Shaping a minibinder against a DUF4649 family protein

Let us begin with the surface the binder covers. Our target is a DUF4649 family protein, possibly one domain of it, and the patch is made of helices, loops and a little strand. It mixes aromatic rings with charged and polar groups.

Here is the target sequence: MLNIYYQVAEDAKPMEKEYGSVNEFLQGQYLEVPPLQDHFKVIKATIDGEEVTLKDQTIGGLFNLLNK

And here is the starting design, a helical minibinder of 94 residues: SDELLRAAQSVKSKADYERVKDEIRRLLKERAGSPLGRFLLDLFDAVERGDVDIDAWIDRLAEYKKEHGIGDEEFDRFGRIQRQLIRIARILQQ

Here is the predicted structure of the unmutated complex.
Amino acid sequence: MLNIYYQVAEDAKPMEKEYGSVNEFLQGQYLEVPPLQDHFKVIKATIDGEEVTLKDQTIGGLFNLLNK
Amino acid sequence: SDELLRAAQSVKSKADYERVKDEIRRLLKERAGSPLGRFLLDLFDAVERGDVDIDAWIDRLAEYKKEHGIGDEEFDRFGRIQRQLIRIARILQQ
């Protein structure tokens, strides 16, 4: 279970998106129009409740980390 | 719709790549005047050589994004194209 807490813009209200798996997130981001835009800021992301450490605190950064 | 993104997305096989690679390169060269466009062209050159270190390219991308004032729309478009080029690299390695 992947949970992503993100903001669509600086100072925007935090939002949450949940995926049943990392692969569901990855597959969605390959679409021509992904569910989450790469520039969205990632407040935190968890996999089964365990926080992921990010160098690049964006959706694009999260994708690149998980798509190893 | 972005012509470069569509061309990259059309690649489902090595035969597809051979058919469109010159068009992809041409479109990337048109964008090479920007830092992110240059990054994509360098990535594509590495794909064509068969010498892609994906982790190193991801690290270079992260540094590039920190150093350049890139608008949100260009940043998002870059991400979509980068993902397709990496996918193509994996097709070519099969």

Nothing here is measured in a lab; every structure and outcome is a computed prediction. Each design is made from, and compared with, the best so far, which I call the template. I always mark target residues as such, so all others are the binder's.

When we apply L to F at position 5 and K to S at position 66, predicted binding strengthens greatly. In helix 1, F5 lies against target E32, as the leucine did. Position 66, in helix 4, makes no lasting contact either way. A broad ring may cover this surface better, but we cannot divide the credit between the substitutions. Both go into the template.

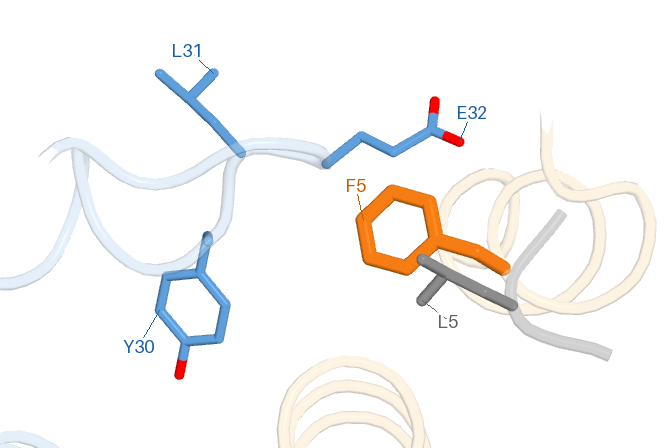
L to F at position 5, with the old side chain gray, the new one orange, and target Y30, L31 and E32 blue. The close-ups each come from a single predicted structure, whose polar contacts are dashed; the text goes by what most predictions agree on, which may be fewer bonds.

Next we assess G to Q at position 79, and the design is predicted to outperform the template. Glycine, in helix 5, hardly reaches target D38, whereas glutamine rests against it, perhaps filling a gap. Elsewhere, Q9 gains a hydrogen bond to the backbone of target Y30, F75 loses its contacts, and D76 trades a hydrogen bond to target D38 for packing. We keep Q79.

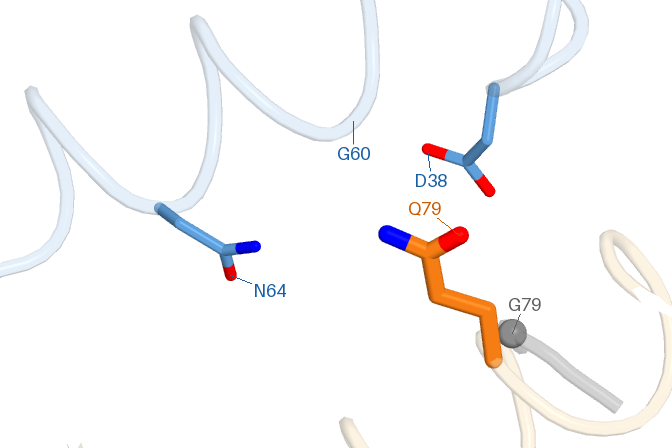
G to Q at position 79, with target D38, G60 and N64.

Judged against the template, D to E at position 76 gives much weaker predicted binding. This helix 5 aspartate hydrogen bonds to both the backbone and side chain of target H39, despite the like charge of target D38 nearby. Glutamate keeps those bonds, but R83 loses its own to the backbone of target Q29. I suspect the extra carbon disturbs how the helix sits. D76 stays.

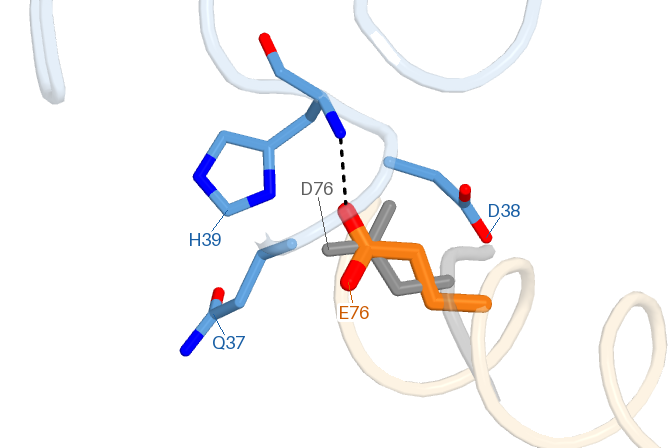
D to E at position 76, with target Q37, D38 and H39.

Our calculations indicate that R to Q at position 83, R to A at position 87 and R to M at position 90 together strongly disfavor the complex. In the template, R83 forms a salt bridge with target D38, lies against target Y30 and F63, and bonds to the backbone of target Q29. Further along helix 5, R87 rests on target Y30 and R90 bonds to the backbone of target N67. The variant cannot be placed reliably, so we have no new contacts to read, and we drop it.

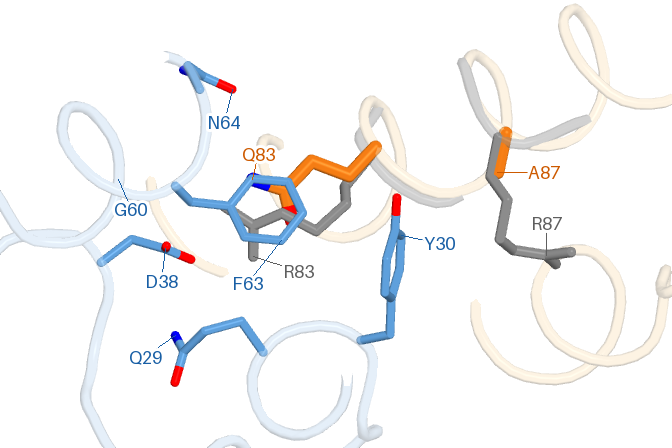
R to Q at position 83 and R to A at position 87, laid onto the earlier design's pose, with target Y30, D38 and F63.

According to the modelling, R to Y at position 6, D to P at position 76 and R to V at position 83 sharply decrease binding. Again no trustworthy arrangement emerges. Tyrosine cannot make R6's salt bridge to target E32, valine lacks arginine's reach and charge, and proline cannot reproduce the bonds to target H39. Any of these could matter. The template stands.

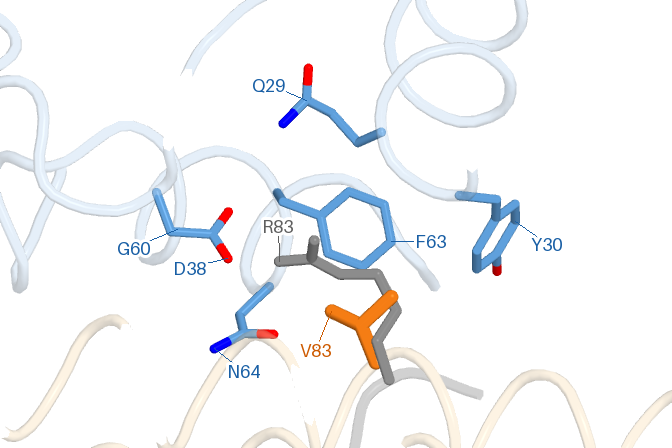
R to V at position 83, with target Q29, Y30, D38 and F63.

Binding under I to T at position 58 and R to H at position 83 is predicted to be badly impaired. In helix 4, isoleucine leans on target N64, which threonine only grazes. Histidine still meets target Y30 and F63, but swaps the salt bridge to target D38 for a hydrogen bond and misses target Q29. Q9's hydrogen bond goes too. New polar contacts elsewhere apparently cannot compensate, and neither substitution is kept.

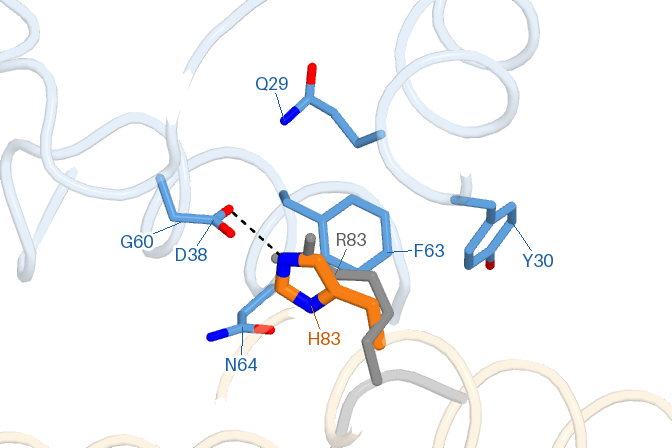
R to H at position 83, with target Q29, Y30, D38 and F63.

When we apply F to I at position 5 and Q to L at position 84, the hold on the target should weaken. The template's F5 by now covers target L31 and E32, while isoleucine settles on neither. In helix 5, leucine has no polar group to replace Q84's hydrogen bond to the backbone of target Y30. Either loss could be responsible, and we keep the template.

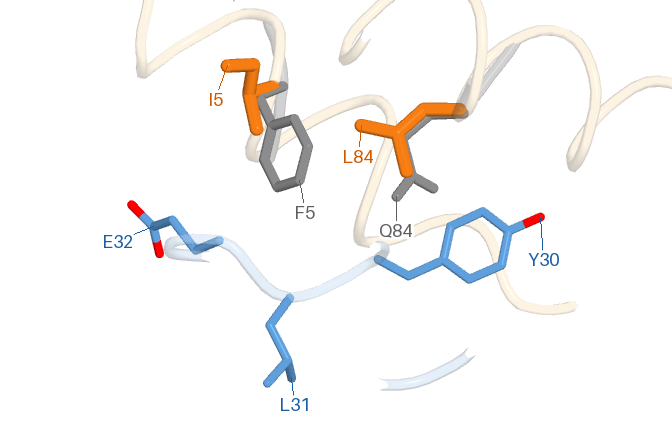
F to I at position 5 and Q to L at position 84, with target Y30, L31 and E32.

We assess Q to R at position 9, and the design is computed to underperform the template. Glutamine's hydrogen bond from helix 1 to the backbone of target Y30 disappears, and arginine merely brushes target Y30, L31 and E32. A well-placed amide seems worth more here than a positive charge near an acid. Q9 stays.

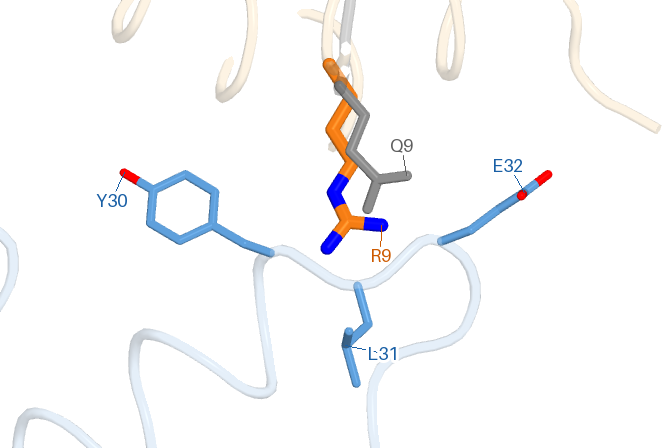
Q to R at position 9, with target Y30, L31 and E32.

Judged against the template, R to T at position 90 leaves expected binding about the same. Threonine gives up the hydrogen bond to the backbone of target N67 and finds nothing in its place, which suggests that bond contributes little. The template is unchanged.

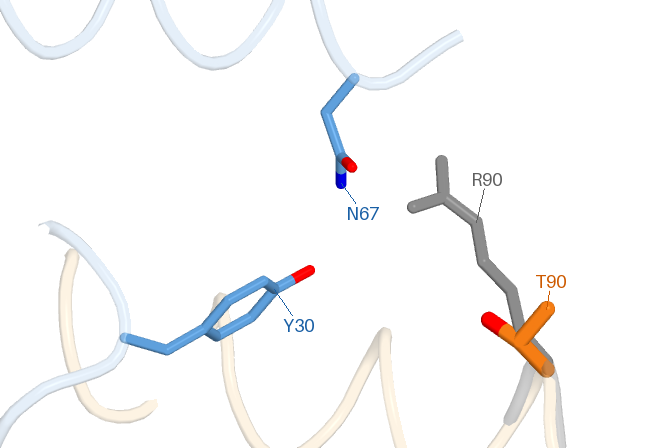
R to T at position 90, with target Y30 and N67.

Our calculations indicate that E to P at position 3, Y to I at position 64 and F to P at position 78 together favor the complex. These positions, in helices 1, 4 and 5, have no stable contact with the target before or after. Elsewhere, S1 gains a hydrogen bond to target E32, D72 a salt bridge to target K41, and E73 packing against target H39. Meanwhile R6 loses its salt bridge and Q79 its packing. Proline often disrupts helices, so the binder may be subtly reshaped, but the contacts do not settle the cause. All three enter the template.

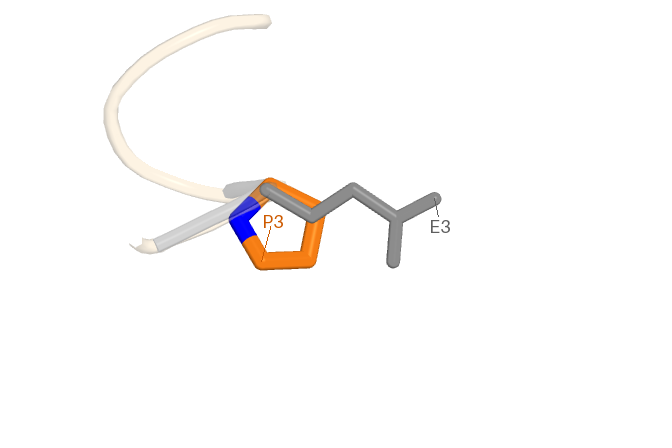
E to P at position 3, with no target residue near enough to draw.

According to the modelling, R to W at position 87 decreases binding. Both side chains lie against target Y30, so the contacts do not explain the difference. Arginine's charge or flexibility may suit that ring better than a rigid indole does. We retain R87.

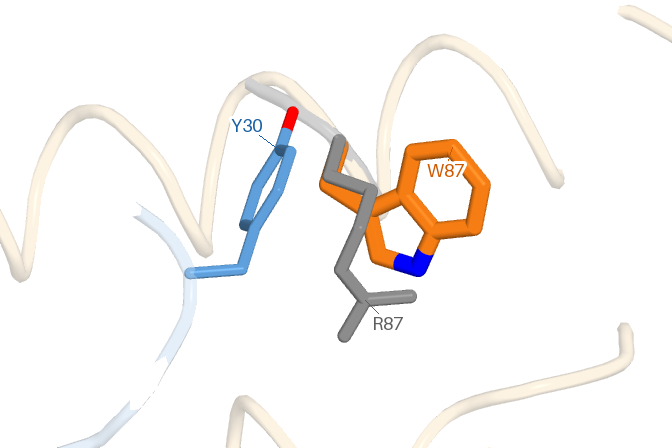
R to W at position 87, with target Y30.

Binding under Q to R at position 9, D to T at position 72 and R to D at position 90 is expected to suffer greatly. The backbone bonds to target Y30 and N67 vanish, and T72 still touches target H39 but cannot form the salt bridge to target K41. R9 was already unfavorable alone, and the other two may add to the cost. None is carried forward.

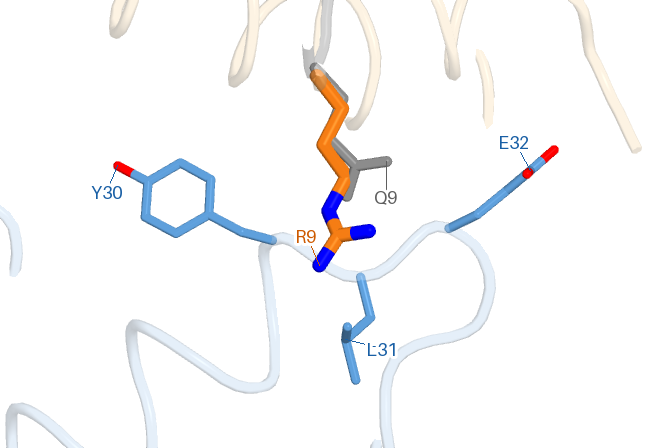
Q to R at position 9, with target Y30, L31 and E32.

When we apply D to E at position 2 and Q to R at position 9, binding should weaken. Position 2, in the opening loop, bonds to target E32 through its own backbone, and that survives the substitution. R9 again misses the bond to target Y30, and S1 loses its bond to target E32. Given its showing alone, R9 is the likelier cause. The template holds.

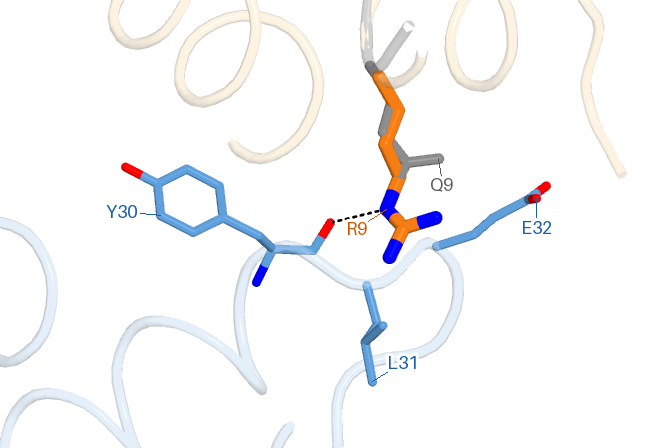
Q to R at position 9, shown beside target Y30, L31 and E32.

We assess R to D at position 6 with D to T at position 76, and the design is predicted to fall far below the template. Where R6 only skimmed target E32, aspartate brings a like charge close. Threonine scarcely reaches target H39, forfeiting both hydrogen bonds, and D72's salt bridge and E73's packing go as well. Repulsion and lost anchoring may both contribute. We keep neither substitution.

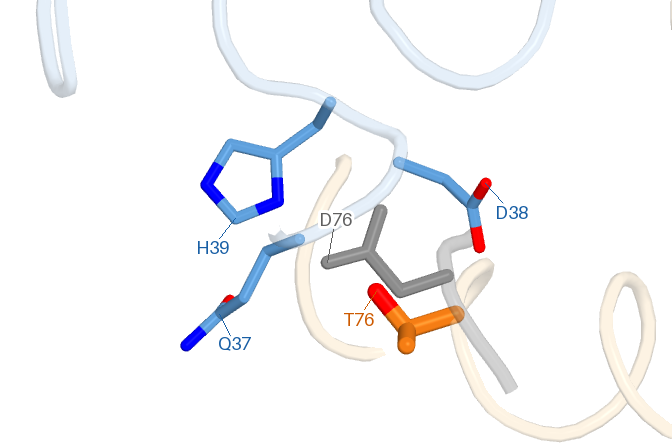
D to T at position 76, with target Q37, D38 and H39.

Judged against the template, F to M at position 5, I to Y at position 58 and R to N at position 77 greatly diminish predicted binding. Methionine loses the ring's contacts with target L31 and E32, while S1, D2 and R83 each lose a hydrogen bond. Y58 still meets target N64, and position 77 stays off the interface. That points toward position 5 without isolating it. We set this design aside.

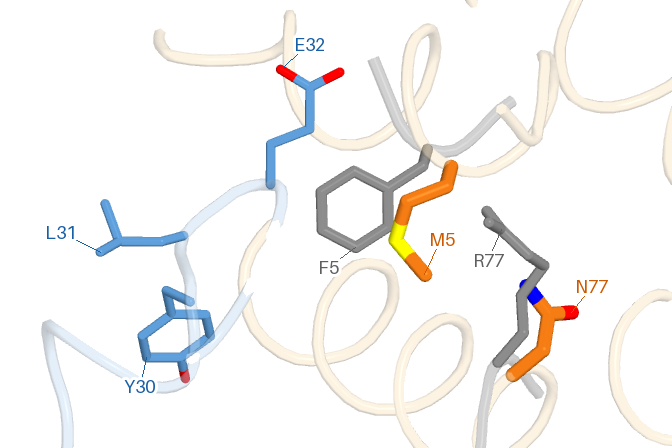
F to M at position 5 and R to N at position 77, with target Y30, L31 and E32.

Our calculations indicate that R to H at position 83, on its own, disfavors the complex. Histidine touches target F63 and hydrogen bonds to target D38, but the salt bridge and the contacts with target Q29 and Y30 are gone. A shorter, mostly neutral side chain apparently cannot do all of arginine's jobs. R83 stays.

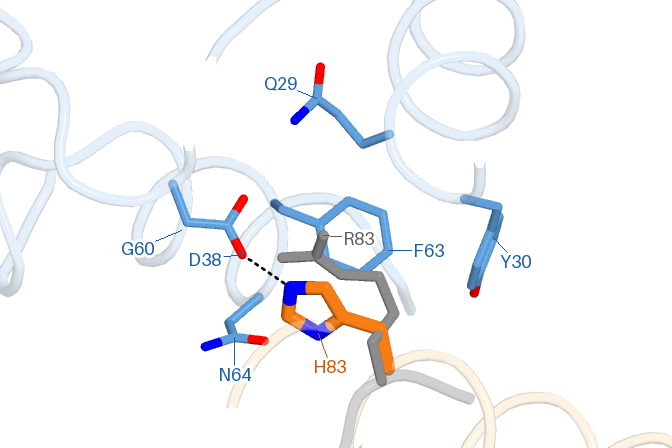
R to H at position 83, with target Q29, Y30, D38 and F63.

So the best design overall carries P3, F5, I64, S66, P78 and Q79. It is predicted to bind far better than the start, with a confidently modelled interface.

Here is its sequence: SDPLFRAAQSVKSKADYERVKDEIRRLLKERAGSPLGRFLLDLFDAVERGDVDIDAWIDRLAEIKSEHGIGDEEFDRPQRIQRQLIRIARILQQ

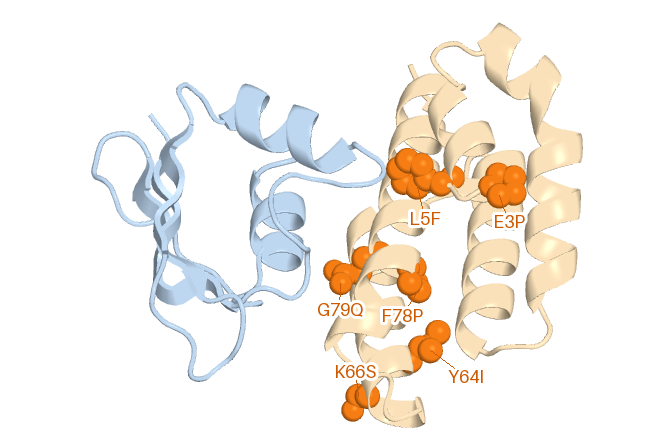
The whole final complex, with the target pale blue, the binder pale orange, and side chains that differ from the start as orange spheres.

What, then, does this target want? The predictions favor an interface carried by helix 5, with a long, positive arginine at 83 spanning target Q29, Y30, D38 and F63, a short aspartate at 76 bonding to target H39, and arginine at 87 against target Y30. From helix 1, they favor glutamine at 9 for the backbone of target Y30. Glutamine also beats glycine at 79, though its packing does not persist.

Less certainly, since these changed only in combination, they favor an aromatic ring at 5 over target L31 and E32, an acid at 72 facing target K41, and a hydrogen bond donor at 84. Position 90 tolerates threonine. They argue against glutamate at 76, histidine at 83, arginine at 9 and tryptophan at 87, and possibly against an acid at 6 beside target E32.